Designing a minibinder against RNA 2',3'-cyclic phosphodiesterase

A phenylalanine on one strand of the target, with binder helices gathered around it, was the landmark of this site. The target was RNA 2',3'-cyclic phosphodiesterase from Oscillospiraceae, and the binder was a helical protein of 84 residues.

Target sequence: MRLFLAIQLSPAVREALLTAQDALRRQGRGSFPPPENLHLTLAFLGEAEDPARARAALSEVSCRPFSLAVGGPPGHFGDLLWAGVRADPALEELAVSLQADLRSQGFCQEDRPWLPHITLVRRWRGEAPQVTVPHASMVVRQISLLRSDQIDGKRIYTELSHKSLR

Starting binder: MSDLERLLRLFREMGTKEGRRFADEIEELVENRQYDKAMEYFKRALETYPFPPSLKKELEELYKVGYLGAMAAKIDAEIEGESQ

Backbone model:
Amino acid sequence: MRLFLAIQLSPAVREALLTAQDALRRQGRGSFPPPENLHLTLAFLGEAEDPARARAALSEVSCRPFSLAVGGPPGHFGDLLWAGVRADPALEELAVSLQADLRSQGFCQEDRPWLPHITLVRRWRGEAPQVTVPHASMVVRQISLLRSDQIDGKRIYTELSHKSLR
Amino acid sequence: MSDLERLLRLFREMGTKEGRRFADEIEELVENRQYDKAMEYFKRALETYPFPPSLKKELEELYKVGYLGAMAAKIDAEIEGESQ
Repeated sequence: MRLFLAIQLSPAVREALLTAQDALRRQGRGSFPPPENLHLTLAFLGEAEDPARARAALSEVSCRPFSLAVGGPPGHFGDLLWAGVRADPALEELAVSLQADLRSQGFCQEDRPWLPHITLVRRWRGEAPQVTVPHASMVVRQISLLRSDQIDGKRIYTELSHKSLR
Repeated sequence: MSDLERLLRLFREMGTKEGRRFADEIEELVENRQYDKAMEYFKRALETYPFPPSLKKELEELYKVGYLGAMAAKIDAEIEGESQ
């Protein structure tokens, strides 16, 4: 199983990102995640035969609900375009504490700066895009454990469990 | 213009064999999804090559920003099963 921890997006944020994706489709070509696959990754957990360790790691998450927002021009590196995320300082605090907790639980986590991002399109082919992500915000109320699978040529994320923030 | 495109342009505009080599190597590593190696190569170039001070300052700022983007791209590729 290819496992990762993520924040899944509210309908409002998802709609804003879809609007940006539609504008990008008119300006070029690439591989666009479907709306249900749009997410903010917190940590990649690697390959595992079963989710037991990952579920245990998720159960240890302790964080209050916090806000995040999208909006503005997309970021990019090479042929990857992404929506930037602005959030309460709690997001960075969660990411830092989560990486430390995961290392203590035996997961291979690199001690490197983390950039919150939501992938809009992969393998972008076109001129520099002139797109602005509409402003949208949400309250983050849970963290999800997801499995990434390739099924019939499609990338499918399956939620295995989640932890509600309080 | 992406930070990668700006970086490659700065190296190529040096007008030297070394600048062209830096740009070509980084571009190849990124095309092969070797984001860690690309940024490690860039860091090593910054540490070892005697860039003019104003150019070195620009390259150092691009390294900081580019490093974050490269790590984002690495995590994306890992989740998609493309970092083998």

The binder's fourth helix made most of the contacts, running past that landmark, Phe77, toward the target's aromatic Phe4, Phe44 and Tyr157 and its basic Arg122 and Arg155. All structures and outcomes here were computer predictions, with nothing measured. Each step mutated the parent sequence, meaning the best design up to that point.

Step 1. A73V left predicted binding unchanged. On the fourth helix, alanine had only grazed target Phe77 and Leu80, and valine rested against both. Binder Val30 lost its contact with Phe77, however, perhaps offsetting the added packing. The mutation was not kept.

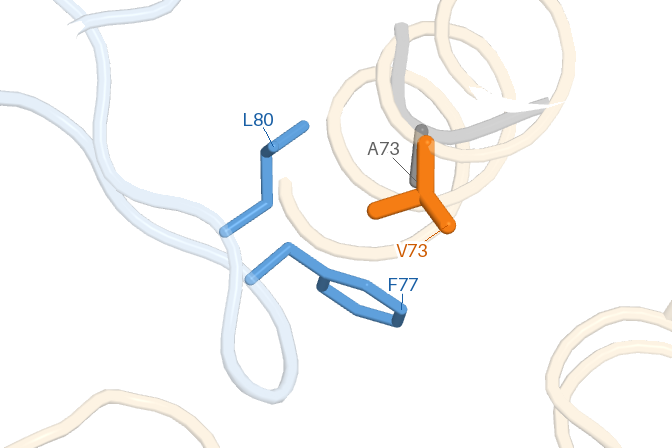
A73V beside target Phe77 and Leu80, with the old side chain gray, the new one orange and target residues blue. Here and below, any dashes link polar atoms that lie close in one sampled model; the text goes by what most predictions agree on, which may be fewer bonds.

Step 2. R33E/I79V gave a predicted loss. Binder loop residue 33 gave up its salt bridge to target Asp79. On the fourth helix, the shorter Val79 still reached target Phe4 and Tyr157 but no longer Thr41 or Phe44. Either change could have been responsible.

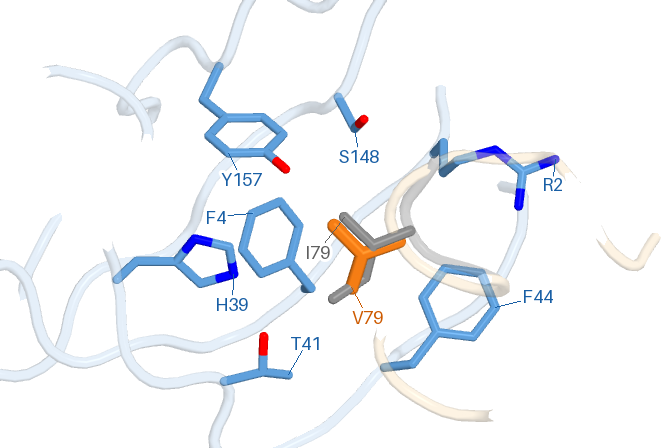
I79V among target Phe4, Thr41, Phe44 and Tyr157.

Step 3. R33L weakened the modelled interaction. Arginine had paired with target Asp79, whereas leucine found no lasting partner. This single mutation suggested that the salt bridge outweighed any repulsion from nearby target Arg123.

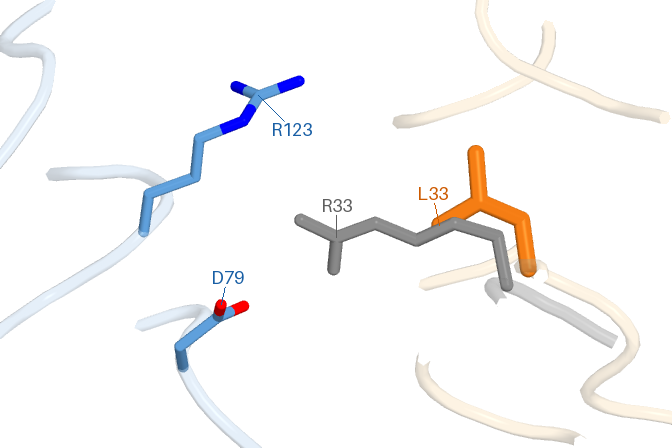
R33L with target Asp79 and Arg123.

Step 4. S2L/I79Q was disfavored by the calculation. Near the binder's N-terminus, Leu2 largely lost contact with target His76. Gln79 formed hydrogen bonds to target His39 and Thr41, but surrendered the Tyr157 packing and a backbone hydrogen bond with Ser148, possibly a poor trade in so aromatic a pocket.

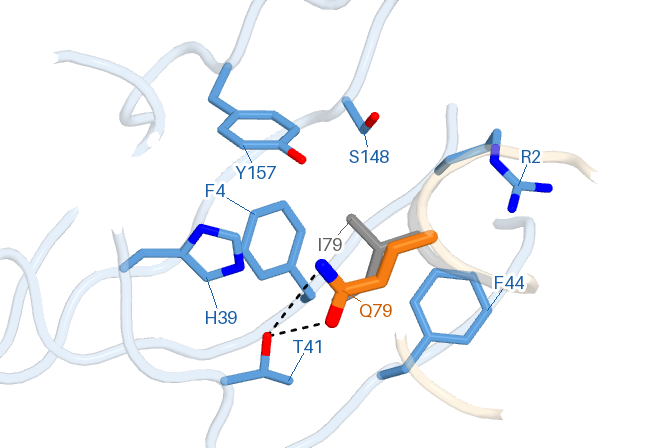
I79Q with target His39, Thr41, Ser148 and Tyr157.

Step 5. Y35W/I75S/E78A/G81Q reduced predicted binding. Trp35, on the third helix, still met target Phe77, Ala78 kept the contacts with target Arg2 and Phe44, and loop residue 81 stayed peripheral. The clearest difference was that Ser75 scarcely reached target Thr41, though its effect was not isolated.

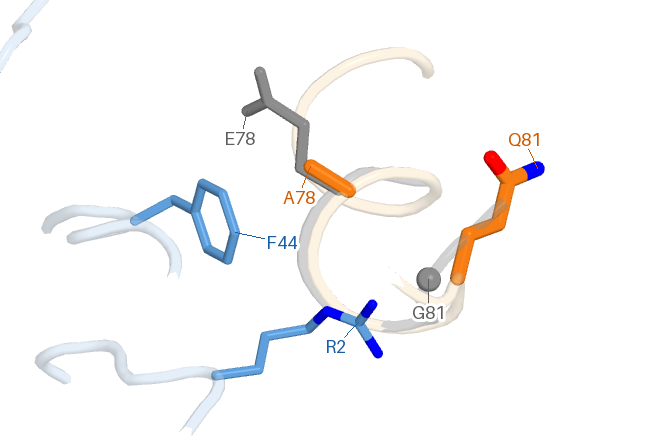
E78A/G81Q near target Arg2 and Phe44.

Step 6. A72I/D76N/E78D/E82V was predicted to bind more weakly. On the fourth helix, Ile72 added packing against target Trp82 and Leu115, and Asp78 kept the existing contacts. Asn76 hydrogen-bonded to target Arg122 but could not form the salt bridge, while Val82 lost the one to target Arg123. Removing acids beside these arginines plausibly cost more than the packing returned.

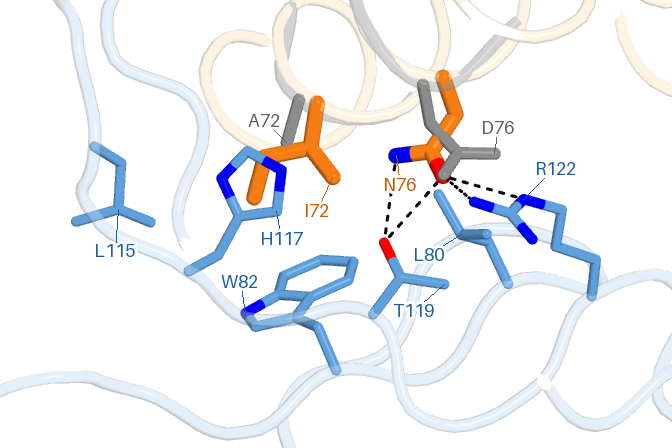
D76N/A72I with target Trp82, Leu115, His117, Thr119 and Arg122.

Step 7. S2N/Y67W/A70E/D76E produced a large predicted loss. The original residues had touched target His76, Arg112, Phe77 and Arg122, respectively. The mutant could not be placed reliably, so there were no trustworthy new contacts to explain the result.

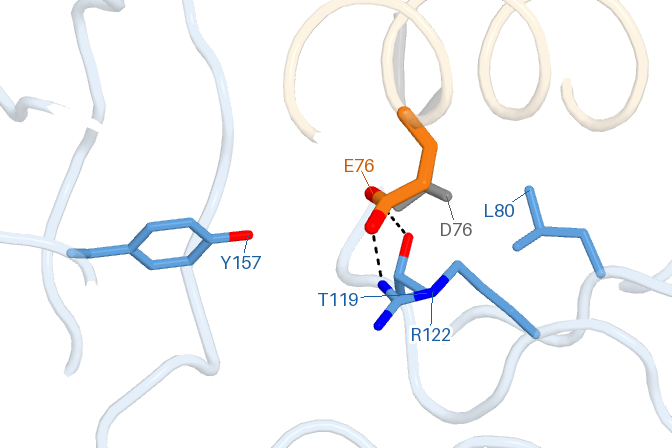
D76E with target Leu80, Thr119, Arg122 and Tyr157.

Step 8. R33N/A72L/I75Q/I79Y was strongly disfavored by the calculation. Its position on the target was uncertain. It removed the arginine that had paired with target Asp79, and tyrosine may have crowded the pocket that held binder Ile79, but that remained conjecture.

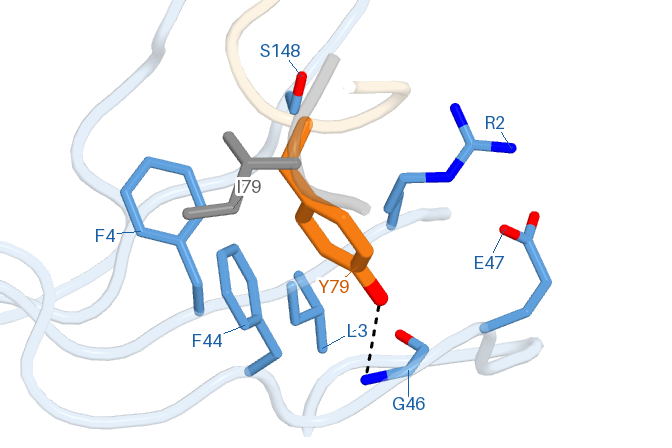
I79Y with target Arg2, Phe4, Phe44 and Ser148.

Step 9. F11L improved predicted binding. Neither side chain at this first-helix position made lasting contact with the target, but binder Leu4 now leaned on target Phe77. The smaller residue may have let the helix settle differently. This design became the parent sequence.

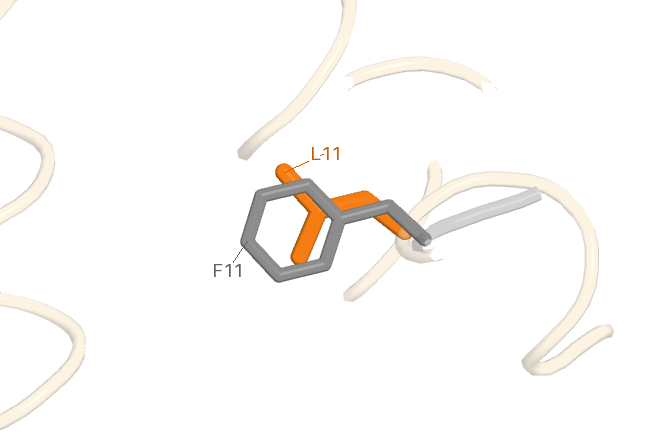
F11L, with no target residue near enough to be drawn.

Step 10. G66L/A72P made the modelled interaction stronger. On the fourth helix, Leu66 lay against target Phe77, which glycine had hardly reached, and Pro72 extended its position's contacts from target His117 to Trp82 and Leu115. Added nonpolar packing may have helped, although neighboring contacts also shifted, with binder Asp36 gaining a salt bridge to target Arg112. Both mutations were carried forward.

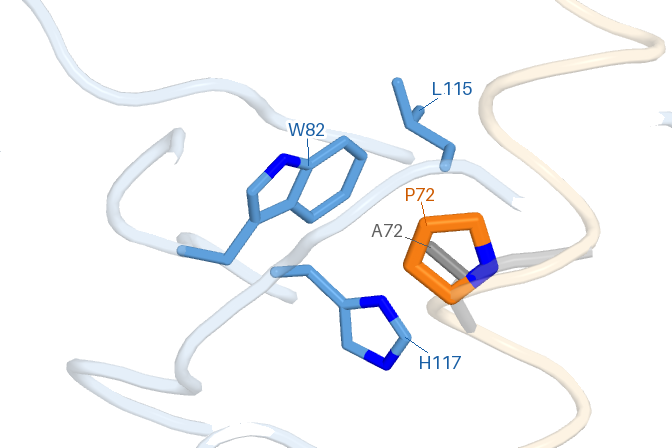
A72P beside target Trp82, Leu115 and His117.

Step 11. D36F/E78A sharply reduced predicted binding. On the third helix, Phe36 replaced the salt bridge to target Arg112 with packing, and binder Tyr67 lost its hold on that arginine. Ala78 kept the contacts glutamate had made. Disturbance around Arg112 was a possible cause, even though binder Glu40 formed a new salt bridge to it.

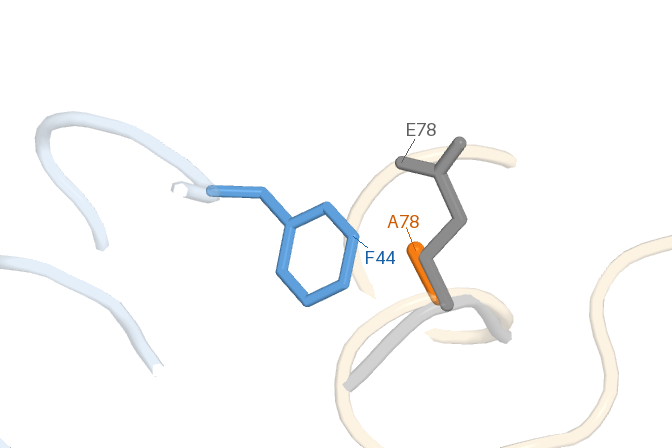
E78A beside target Phe44.

Step 12. Y67S/K74L was predicted to bind far more weakly. Ser67 lost the packing and backbone hydrogen bond with target Arg112. Leu74 touched that arginine but could not replace lysine's salt bridge to target Glu110. Together, these fourth-helix mutations seemed to loosen the grip on this target loop.

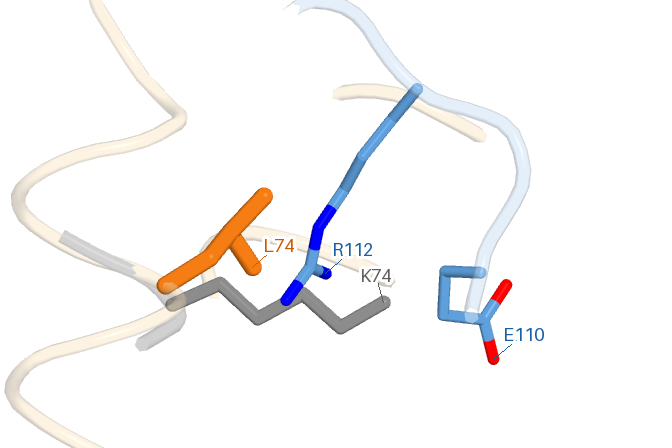
K74L with target Glu110 and Arg112.

Step 13. L66M/A70Y/D76K/E78L brought a large predicted loss. No dependable binding arrangement emerged. Binder Asp76 had bonded to target Thr119 and Arg122, and a lysine there would be expected to repel the arginine, but the other mutations could also have contributed.

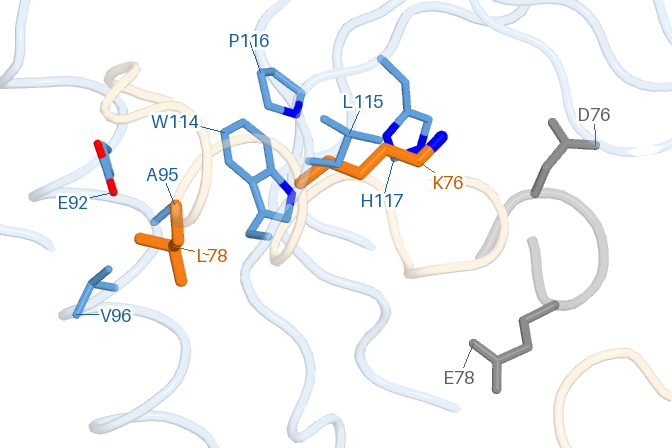
D76K/E78L laid onto the earlier design's pose, with target Trp114, Leu115, Pro116 and His117.

Step 14. S54E/V65P/L66V/P72A was favored by the calculation. Glu54 and Pro65 made no lasting target contact, and Val66 drew back from target Phe77. Ala72 gave up target Trp82 and Leu115 but formed a backbone hydrogen bond with His117, which proline, lacking an amide hydrogen, could not have donated. Binder Tyr67 and Leu68 regained target Pro113 and Leu115, while Asp36 lost its salt bridge. These mixed changes singled out no cause, and all four mutations entered the parent sequence.

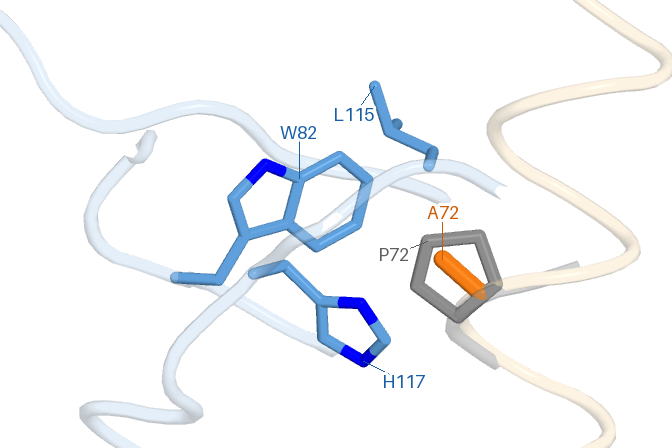
P72A beside target Trp82, Leu115 and His117.

Step 15. V66Y/A72Y/K74I/E82Q made the modelled interaction much weaker. Tyr66 pressed against target Phe77, and Tyr72 reached target Trp82 and Leu115. Meanwhile, the backbone hydrogen bond to target His117 disappeared, as did the salt bridges to Glu110 and Arg123. As in step 6, extra bulk apparently failed to compensate for lost charge pairs.

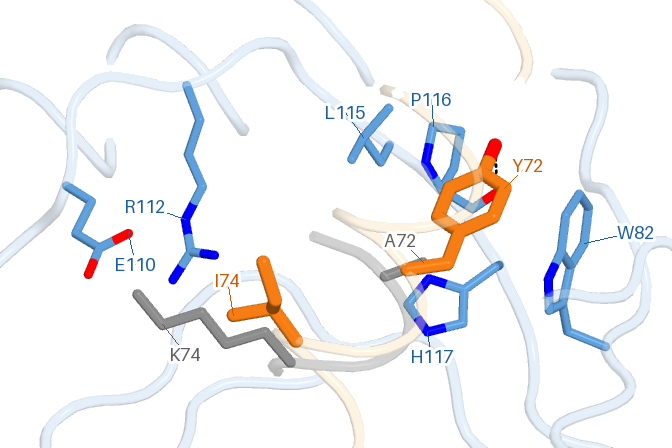
A72Y/K74I with target Trp82, Glu110, Arg112, Leu115 and His117.

Step 16. L68Y/I75E left predicted binding about the same. Tyr68 held target Pro113 but released Leu115, which binder Ala72 picked up while losing its hydrogen bond to His117. Glu75 retained target Thr41 but not Ala43 or Phe44. The contacts did not explain why these losses were tolerated, and the parent sequence stayed as it was.

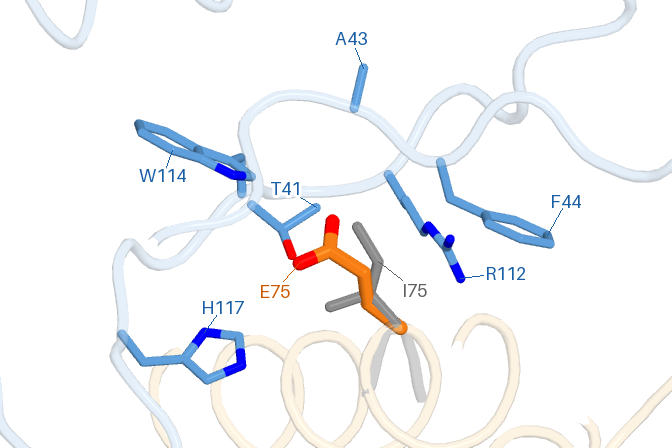
I75E with target Thr41, Ala43, Phe44 and Arg112.

Step 17. S2K/L68W/A70W/E78W greatly reduced predicted binding. Lys2 slipped away from target His76, while Trp68 and Trp70 kept their predecessors' partners. Trp78 added packing on target Arg2 and Gly46 but forfeited a salt bridge that Glu78 now made with target Arg112. Binder Ala72, Ile75 and Ile79 also lost contacts, suggesting that the large rings had displaced the fourth helix.

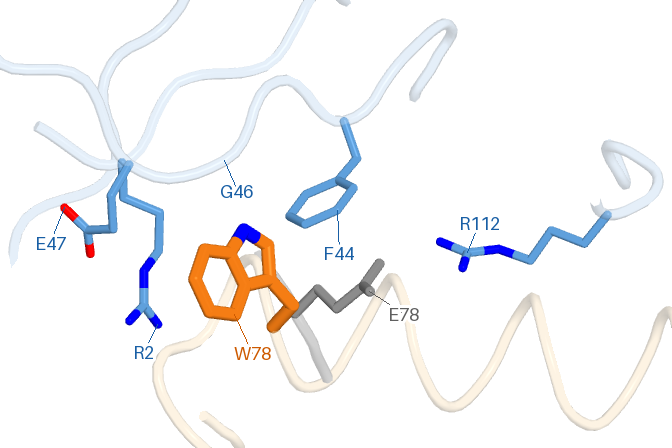
E78W with target Arg2, Phe44, Gly46 and Arg112.

Step 18. G69Y/A70R/A73T/I79F was heavily disfavored by the calculation. The small binder residues at 69, 70 and 73 had faced target Phe77, and Ile79 had occupied the aromatic pocket. Enlarging them all may have crowded the interface, but the modelled placement was too uncertain to tell.

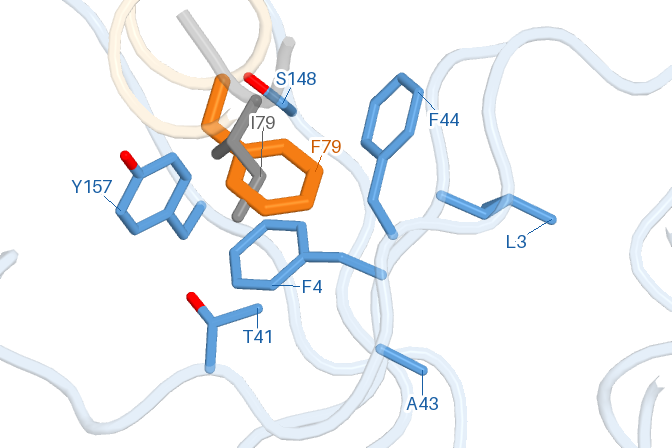
I79F among target Phe4, Thr41, Phe44 and Tyr157.

The best design was the one from step 14. It differed from the start by F11L/S54E/V65P/G66V and was predicted to bind far more tightly, with a confidently modelled interface.

Final binder: MSDLERLLRLLREMGTKEGRRFADEIEELVENRQYDKAMEYFKRALETYPFPPELKKELEELYKPVYLGAMAAKIDAEIEGESQ

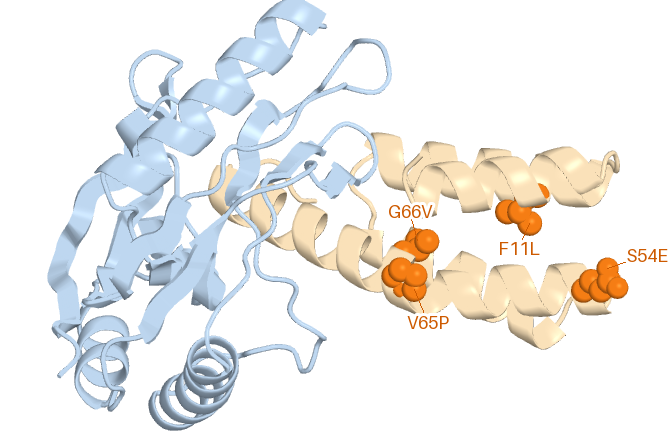
The final complex, with the target pale blue, the binder pale orange and side chains that differ from the start as orange spheres.

So what did this target want? The predictions favored a fourth helix that combined close nonpolar packing with matched charges. Binder Ile79 sat among target Phe4, Thr41, Phe44 and Tyr157. The binder's acidic Asp76, Glu78, Glu80 and Glu82 met target Arg122, Arg112, Arg155 and Arg123, while its basic Arg33 and Lys74 met target Asp79 and Glu110. Of these, only Arg33 was tested alone.

Around target Phe77, the favored design placed Leu4, Val30 and Tyr35 alongside small residues at 70 and 73, with valine tolerated at 73. Binder Tyr67 and Leu68 covered target Pro113 and Leu115, and alanine or proline at 72 suited target His117. Positions 68 and 75 accepted some change. The mutations that lasted had little or no direct target contact, suggesting that the way the binder presented its helices also mattered.

The predictions argued against removing Arg33 and, less certainly because the mutations came in groups, against replacing Asp76 or Ile79, stripping the charge from 74 or 82, or loading the fourth helix with several bulky side chains at once.